# Reading a minibinder interface on ribosomal protein uS9

The surface covered by the starting binder was mainly a set of strands, where aromatic side chains lay beside an arginine and the polar residues of neighbouring loops. It belonged to small ribosomal subunit protein uS9 from Geotalea uraniireducens, and the helical, 91-residue minibinder met it with its first two helices.

Target sequence: MAAASFYGTGKRKSSIARVWLKPGTGVITVNHKTLDEYFGRETSKMVVKQPLELTENMGKFDIYVTVCGGGDSGQAGAIKHGITKALLEVDAALRGTLKKAGFVTRDSRIKERKKYGKKAARASFQFSKR

Starting binder: SYEERGLRKMDEFQARLERLADLVEEKADSMSDEEIERILERIEELKSEANDAFLTVFENLNDPEIVQRALRRQTELIDQMDELAEVLRNQ

Predicted structure:
Amino acid sequence: MAAASFYGTGKRKSSIARVWLKPGTGVITVNHKTLDEYFGRETSKMVVKQPLELTENMGKFDIYVTVCGGGDSGQAGAIKHGITKALLEVDAALRGTLKKAGFVTRDSRIKERKKYGKKAARASFQFSKR
Amino acid sequence: SYEERGLRKMDEFQARLERLADLVEEKADSMSDEEIERILERIEELKSEANDAFLTVFENLNDPEIVQRALRRQTELIDQMDELAEVLRNQ
């Protein structure tokens, strides 16, 4: 168990993405294909990369994604959300930057929130912030 | 499929993680700082091991022996989460 890996899930409309980050060289794999192979549209690929660019993490992680449901734009949004969530596991200090950019929002403006990770991060922040 | 089973086990693990975080907050006043640190370290170990177990499934779909061991590992980790939750409930 040498290198740490980080996990986040994202949701947009009916799309659900599960995202793993490992320290690496910037390879992004979506449903066993490269990002370019999976998304034909440049805008979808740009959407996926936004949280990495915003946090200056392009090229630092290999990223593994499984995504299902919805269409192309919904899936790209779900992956963006999942990458954002996984980056918060890497470094909770990124929350301010990601929130200002609107990346840490509730699923589809539904009033319910996903609670996983948030409670653990809060407990970790409160007790292991050293 | 093996991948779908691994994904479901990750979902189960994440649900346990959320409950553990709630339990740590509820029981924090009944535990020493040192005990809280040990529990948080254990949780981080379990998270890392669960992520590695799923990535083993993902990366080795063509090798049933490796995948089945990794799926069993995911189940072991979920069970260890449940054991930790029981320890916390008794605080």
């Amino acid at each position: 168990m040498a290198a740490a890996s980080f996990y986040g899930t994202g949701k947009r409309k009916s799309s659900i993405a599960r995202v793993w980050l490992k320290p690496g060289t910037g390879v992004i794999t979506v449903n066993h294909k490269t990002l370019d192979e999976y998304f034909g549209r440049e805008t979808s690929k740009m959407v996926v990369k936004q949280p990495l660019e915003l946090t200056e993490n392009m090229g630092k992680f290999d990223i593994y994604v499984t995504v299902c449901g919805g269409g192309d734009s919904g899936q790209a949004g779900a992956i963006k959300h999942g990458i954002t969530k996984a980056l918060l596991e890497v470094d909770a200090a990124l929350r301010g930057t990601l929130k200002k950019a609107g990346f840490v929002t509730r699923d589809s403006r539904i009033k319910e929130r996903k609670k996983y990770g948030k409670k653990a991060a809060r407990a970790s922040f409160q007790f292991s912030k050293r | 499929s093996y991948e779908e089973r691994g994904l479901r086990k990750m979902d189960e693990f994440q649900a346990r993680l959320e409950r553990l975080a709630d339990l740590v907050e509820e029981k924090a006043d009944s535990m020493s700082d040192e005990e809280i640190e040990r529990i948080l370290e254990r949780i981080e170990e379990l998270k890392s091991e669960a992520n590695d177990a799923f990535l083993t499934v993902f990366e080795n779909l063509n090798d049933p022996e490796i995948v089945q061991r990794a799926l069993r590992r995911q189940t072991e980790l979920i069970d260890q989460m449940d054991e930790l939750a029981e320890v916390l409930r008794n605080q």

Nothing here was measured experimentally: all structures and binding effects were computed predictions. Each mutant was made from, and compared with, the best design so far, called the incumbent. Replacements always refer to the binder.

## 1. p.Asp52Leu

Asp52, in binder helix 2, hydrogen-bonded to target Ser5. The mutant scored below the starting design and was dropped. Leucine only grazed Ser5, and the pose shifted, with binder Glu59 gaining a salt bridge to target Lys22. A bulky hydrocarbon probably suited this polar spot poorly.

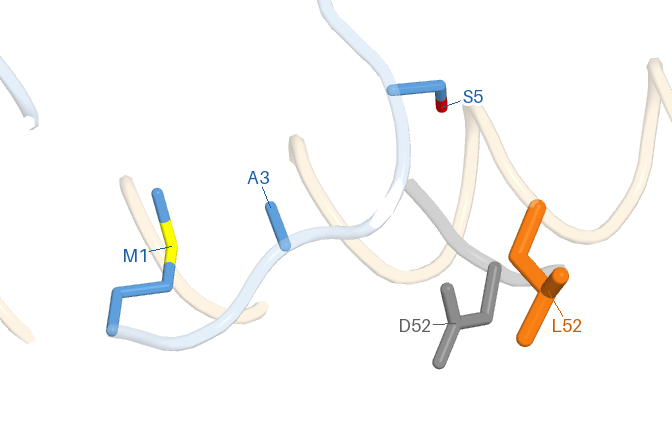
p.Asp52Leu near target Ala3 and Ser5, with the old side chain gray, the new one orange and target residues blue. Each close-up shows one of several predicted models, with close polar atoms joined by dashes; the description keeps to bonds found in a majority of the models.

## 2. p.Glu3Ser and p.Leu40Tyr

Glu3, in helix 1, hydrogen-bonded to target His32, while Leu40, in helix 2, rested against target Phe127. The predicted effect was strongly negative, and the pair was discarded. No reliable pose emerged. Serine may have been too short to reach His32, or tyrosine too large for its site.

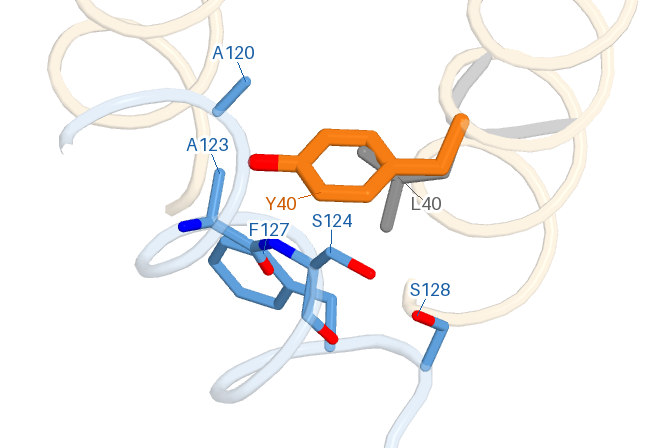
p.Leu40Tyr overlaid on the earlier pose, near target Ala120, Ser124 and Phe127.

## 3. p.Glu18Lys and p.Leu55Asp

Glu18, in helix 1, had no lasting target contact; Leu55, in helix 2, lay against target Trp20 and Tyr64. This mutant was expected to be a much weaker binder and was set aside. Its placement was uncertain. Putting a carboxylate against aromatic rings was a plausible cost, although the charge reversal at position 18 could also have mattered.

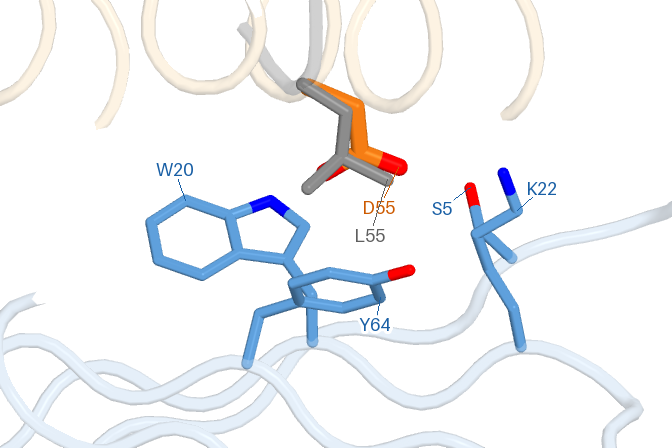
p.Leu55Asp overlaid on the earlier pose, near target Trp20, Lys22 and Tyr64.

## 4. p.Met10His and p.Ile36Leu

Met10, in helix 1, touched target Tyr7, and Ile36, in helix 2, had no regular partner. The mutant scored above the starting design and became the incumbent. In a shifted pose, His10 met both Tyr7 and Trp20 of the target, while Leu36 still lacked a steady contact. A flat imidazole may have fitted these aromatics well, but neither replacement was tested alone.

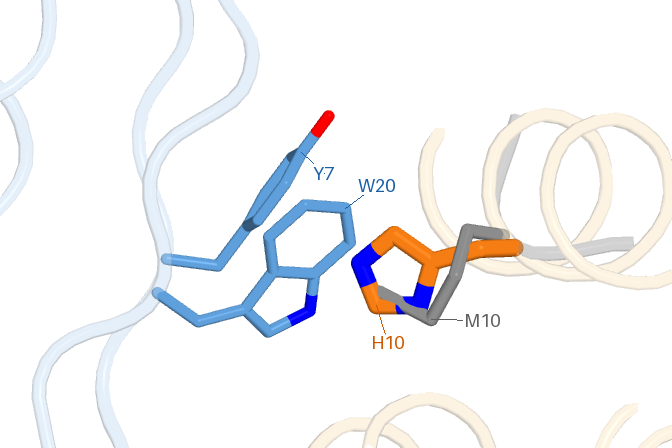
p.Met10His beside target Tyr7 and Trp20, with the old binder overlaid on the new pose.

## 5. p.Glu18Met and p.Leu55Tyr

Binder Glu18 now lay against target Lys129, and Leu55 still covered target Trp20 and Tyr64. The replacements were expected to hurt greatly, so the incumbent stayed. The complex could not be modelled with confidence. Tyrosine might have crowded the target's rings, though losing the acid near Lys129 was another possible cause.

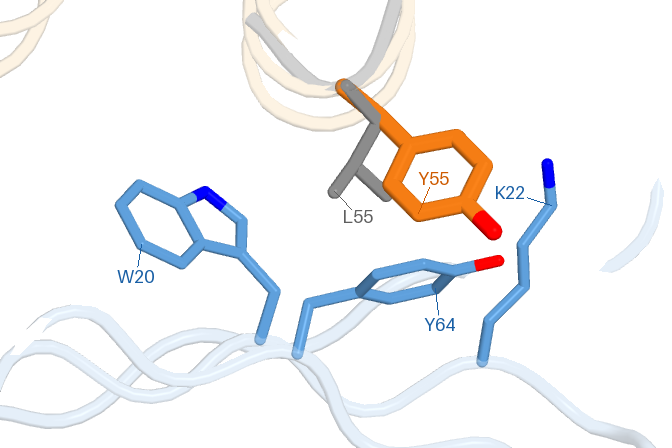
p.Leu55Tyr overlaid on the earlier pose, near target Trp20, Lys22 and Tyr64.

## 6. p.Asp29Tyr and p.Glu44His

Neither Asp29 in helix 1 nor Glu44 in helix 2 consistently touched the target. The predicted effect was roughly neutral, and the pair was not adopted. Tyr29 settled against target Gly117, and His44 brushed target Gln126. As the pose moved, binder Glu25 reached target Arg113 and binder Leu40 regained target Phe127. Added contacts evidently did not guarantee a predicted gain.

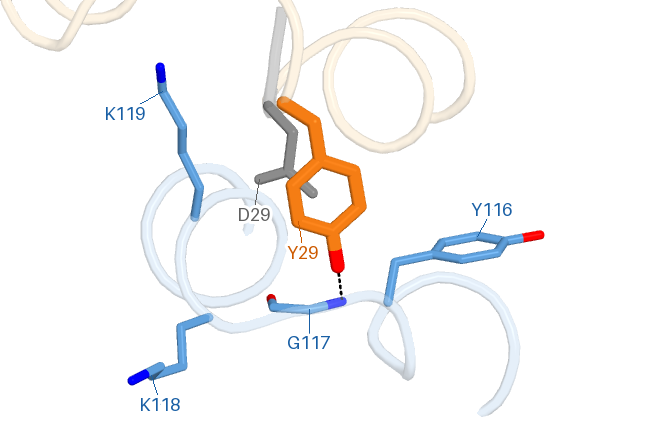
p.Asp29Tyr near target Tyr116, Gly117 and Lys118, with the old binder overlaid on the new pose.

## 7. p.Glu37Phe and p.Phe58Leu

In helix 2, Glu37 had no stable partner, whereas Phe58 nestled among target Thr29, His32 and Tyr64. The mutant scored far below the incumbent and was rejected. Leu58 kept only Tyr64. Phe37 met target Ser124 and Phe127, and the shifted helix 1 reached target Tyr116 and Gly117. These additions may have failed to repay the loss of a broad ring at position 58.

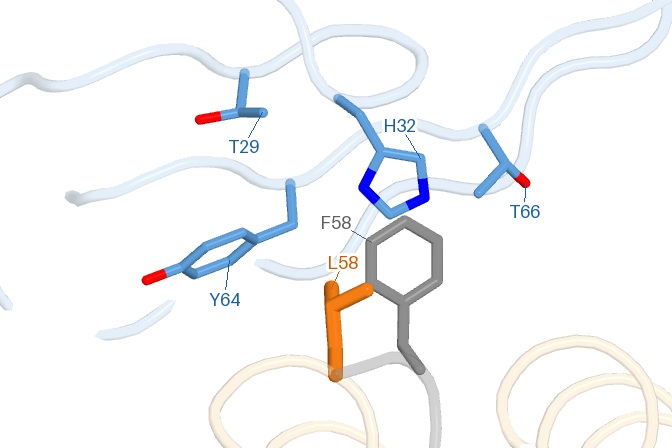
p.Phe58Leu among target Thr29, His32, Tyr64 and Thr66.

## 8. p.Leu7Tyr

Leu7, in helix 1, leaned on target Arg18. Its replacement was expected to give a much weaker binder and was not kept. No dependable pose was found. Since this was the only change, the site probably lacked room for a long, rigid phenol.

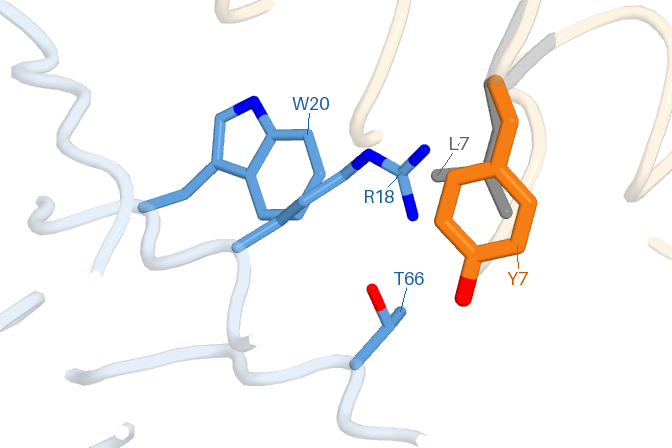
p.Leu7Tyr overlaid on the earlier pose, near target Arg18, Trp20 and Thr66.

## 9. p.Gln14Lys and p.Glu26Asn

Gln14 sat against target Tyr7; Glu26, further along helix 1, had no persistent contact. The incumbent remained, because the predicted effect was sharply negative. The binding arrangement was unresolved. Lysine may have been repelled by nearby target Arg18, but the contribution of Asn26 was unknown.

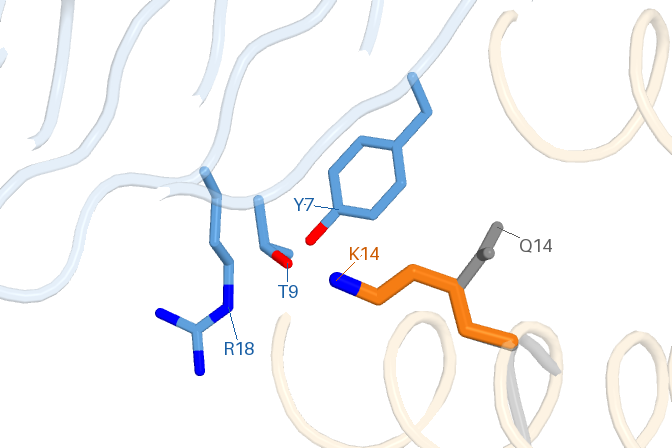
p.Gln14Lys overlaid on the earlier pose, near target Tyr7, Thr9 and Arg18.

## 10. p.Asp11Glu and p.Glu44Phe

Asp11, in helix 1, formed a salt bridge with target Arg18, while binder Glu44 had no steady partner. Scoring far below the incumbent, this mutant was abandoned. It yielded no trustworthy pose. Glutamate preserved the charge, but its extra length could have disturbed the bridge; alternatively, Phe44 may have been hard to accommodate.

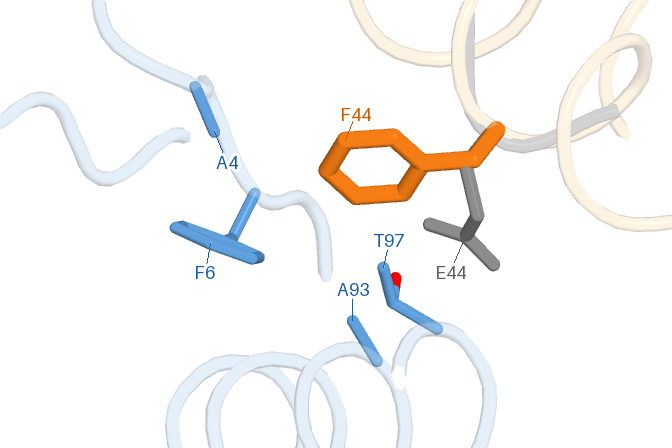
p.Glu44Phe overlaid on the earlier pose, near target Ala4, Phe6, Ala93 and Thr97.

## 11. p.Ala21Glu and p.Phe58Tyr

Ala21, in helix 1, touched target Phe103, and binder Phe58 contacted target Thr29, His32 and Tyr64. The mutant was expected to be a stronger binder and became the incumbent.

Glu21 formed a salt bridge with target Lys115, and both rested on and hydrogen-bonded to target Tyr116. Tyr58 lay against target His32, Tyr64 and Thr66, hydrogen-bonding to the His32 backbone. The pose shifted: binder Glu25 engaged target Lys114 and the Lys115 backbone, the backbone of binder Met31 bonded to target Lys119, and binder Glu59 left Tyr64. An acid plausibly suited this lysine-rich stretch, although the replacements were not separated here.

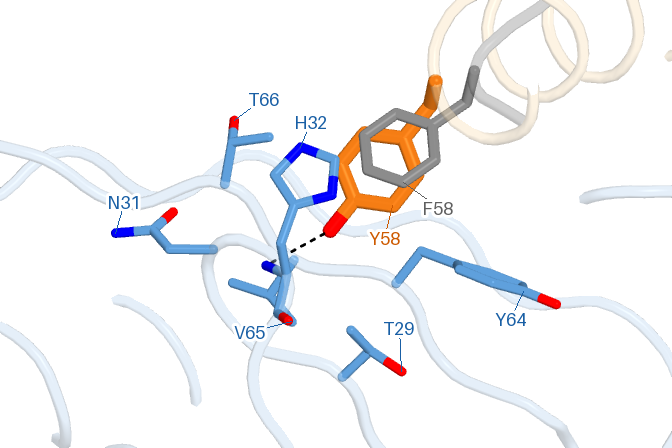
p.Phe58Tyr among target Thr29, His32, Tyr64 and Thr66.

## 12. p.Glu44Gln and p.Asp52Ala

Binder Glu44 now sat near the like-charged target Glu89, and Asp52 hydrogen-bonded to target Ser5. The mutant scored about level with the incumbent, which stayed. Gln44 made no lasting contact, and Ala52 scarcely reached Ser5. Relieved repulsion may have offset the lost bond, or both may have mattered little. The earlier cost of leucine at position 52 could therefore have reflected its bulk.

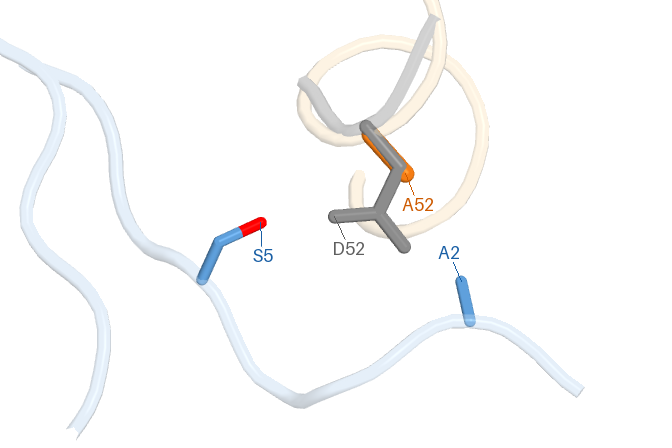
p.Asp52Ala near target Ala2 and Ser5.

## 13. p.Tyr58Arg and p.Leu61Glu

Binder Tyr58 contacted target His32, Tyr64 and Thr66 and bonded to the His32 backbone; Leu61, in the following loop, grazed His32. These replacements were expected to hurt badly and were discarded. Arg58 retained only Tyr64, and Glu61 had no steady partner. In the altered pose, binder Leu7 gained target Trp20, but the bonds to target Lys115 and Lys119 disappeared. Losing the ring may have unsettled the wider interface, though Glu61 could have contributed.

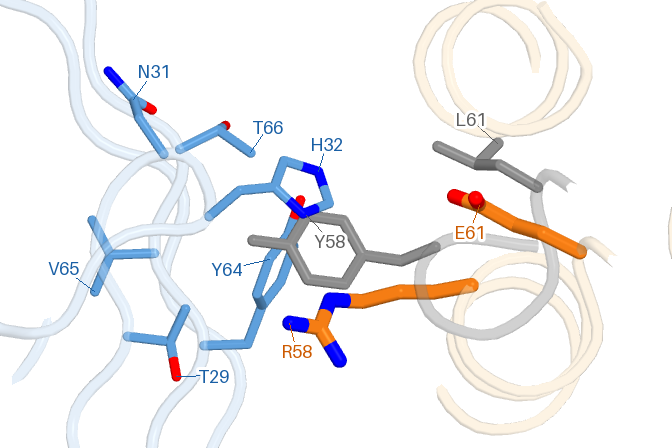
p.Tyr58Arg and p.Leu61Glu near target Thr29, His32, Tyr64 and Thr66.

## 14. p.Leu55Ile

Binder Leu55 rested on target Trp20 and Tyr64. The predicted effect was positive, and this mutant took over as incumbent. Ile55 kept both contacts and added target Lys22. Binder Ser48 reached target Ala4, while Tyr58 gained target Thr29 and a hydrogen bond to the Val65 backbone. With size and hydrophobicity preserved, branching nearer the backbone probably improved the fit.

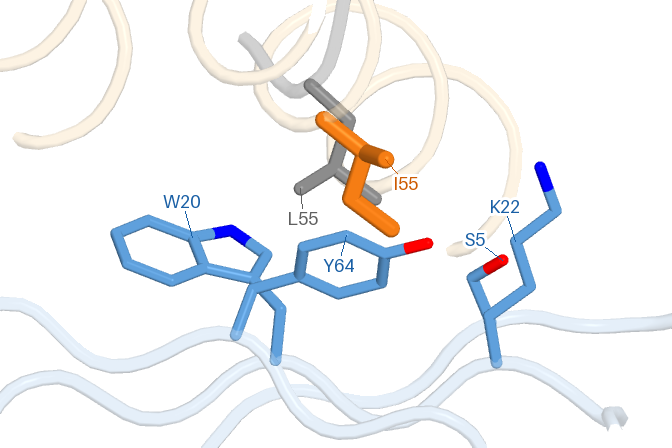
p.Leu55Ile beside target Trp20, Lys22 and Tyr64.

## 15. p.Asn51Tyr and p.Tyr58His

Asn51, in helix 2, hydrogen-bonded to the backbone of target Ser5 and touched Ser5, Phe6 and Trp20. Binder Tyr58 contacted target Thr29, His32, Tyr64 and Thr66, bonding to the His32 and Val65 backbones. A much weaker binder was predicted, and the incumbent stood. No convincing pose was obtained. Tyrosine may have overfilled the asparagine's site, or histidine may have been too small and polar at position 58.

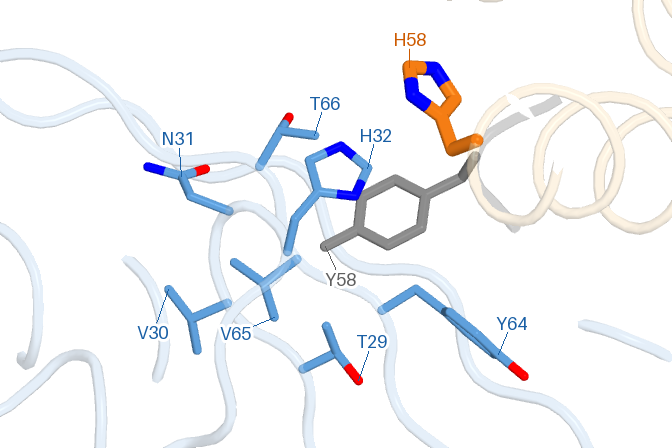
p.Tyr58His overlaid on the earlier pose, near target Thr29, His32, Tyr64 and Val65.

## 16. p.Tyr58Phe

This replacement removed the hydroxyl through which binder Tyr58 bonded to the backbones of target His32 and Val65. The predicted effect was negligible, and tyrosine was retained. Phe58 lost those bonds but still met target Thr29, His32, Tyr64 and Thr66. The ring thus seemed to matter more than the hydroxyl, suggesting that Glu21 had supplied much of the gain in mutant 11.

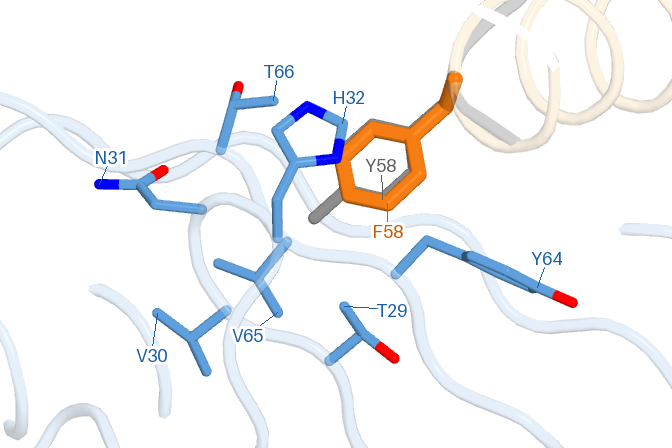
p.Tyr58Phe among target Thr29, His32, Tyr64 and Val65.

## What the target wanted from a binder

The best design was mutant 14, carrying p.Met10His, p.Ala21Glu, p.Ile36Leu, p.Leu55Ile and p.Phe58Tyr. It scored far above the start, with a confidently predicted interface.

Final binder: SYEERGLRKHDEFQARLERLEDLVEEKADSMSDEELERILERIEELKSEANDAFITVYENLNDPEIVQRALRRQTELIDQMDELAEVLRNQ

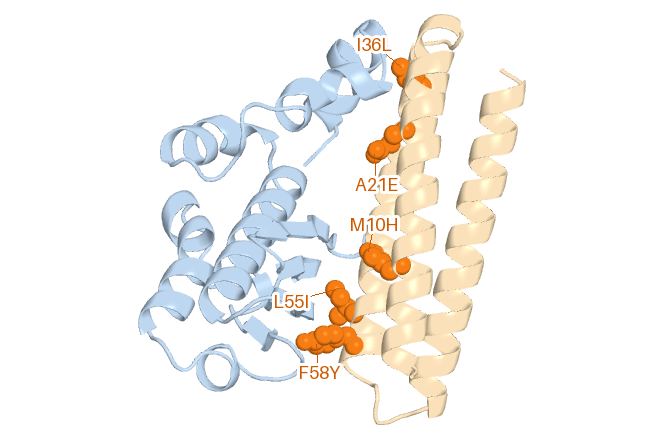
The final complex, with the target pale blue, the binder pale orange and side chains differing from the start shown as orange spheres.

On the target's strands, the predictions favored a medium-sized hydrophobe at binder position 55, preferably isoleucine, and tyrosine or phenylalanine at 58. Binder His10, Asn51 and Phe54 surrounded target Trp20, His10 and Gln14 covered Tyr7, and Leu7 and Asp11 held Arg18.

Elsewhere, the favored design matched charges: binder Glu21 with target Lys115, Asp33 with Lys119, and Lys47 with Glu89. Binder Leu36 lay against target Lys119 and Ala120, and Leu40 against Tyr116 and Phe125. Several of these positions were never varied alone, so their roles were inferred from contacts.

The predictions argued most directly against tyrosine at position 7 and leucine at 52. With less certainty, because the replacements came in pairs, they disfavored aspartate or tyrosine at 55, lysine at 14, tyrosine at 51, and leucine, arginine or histidine at 58.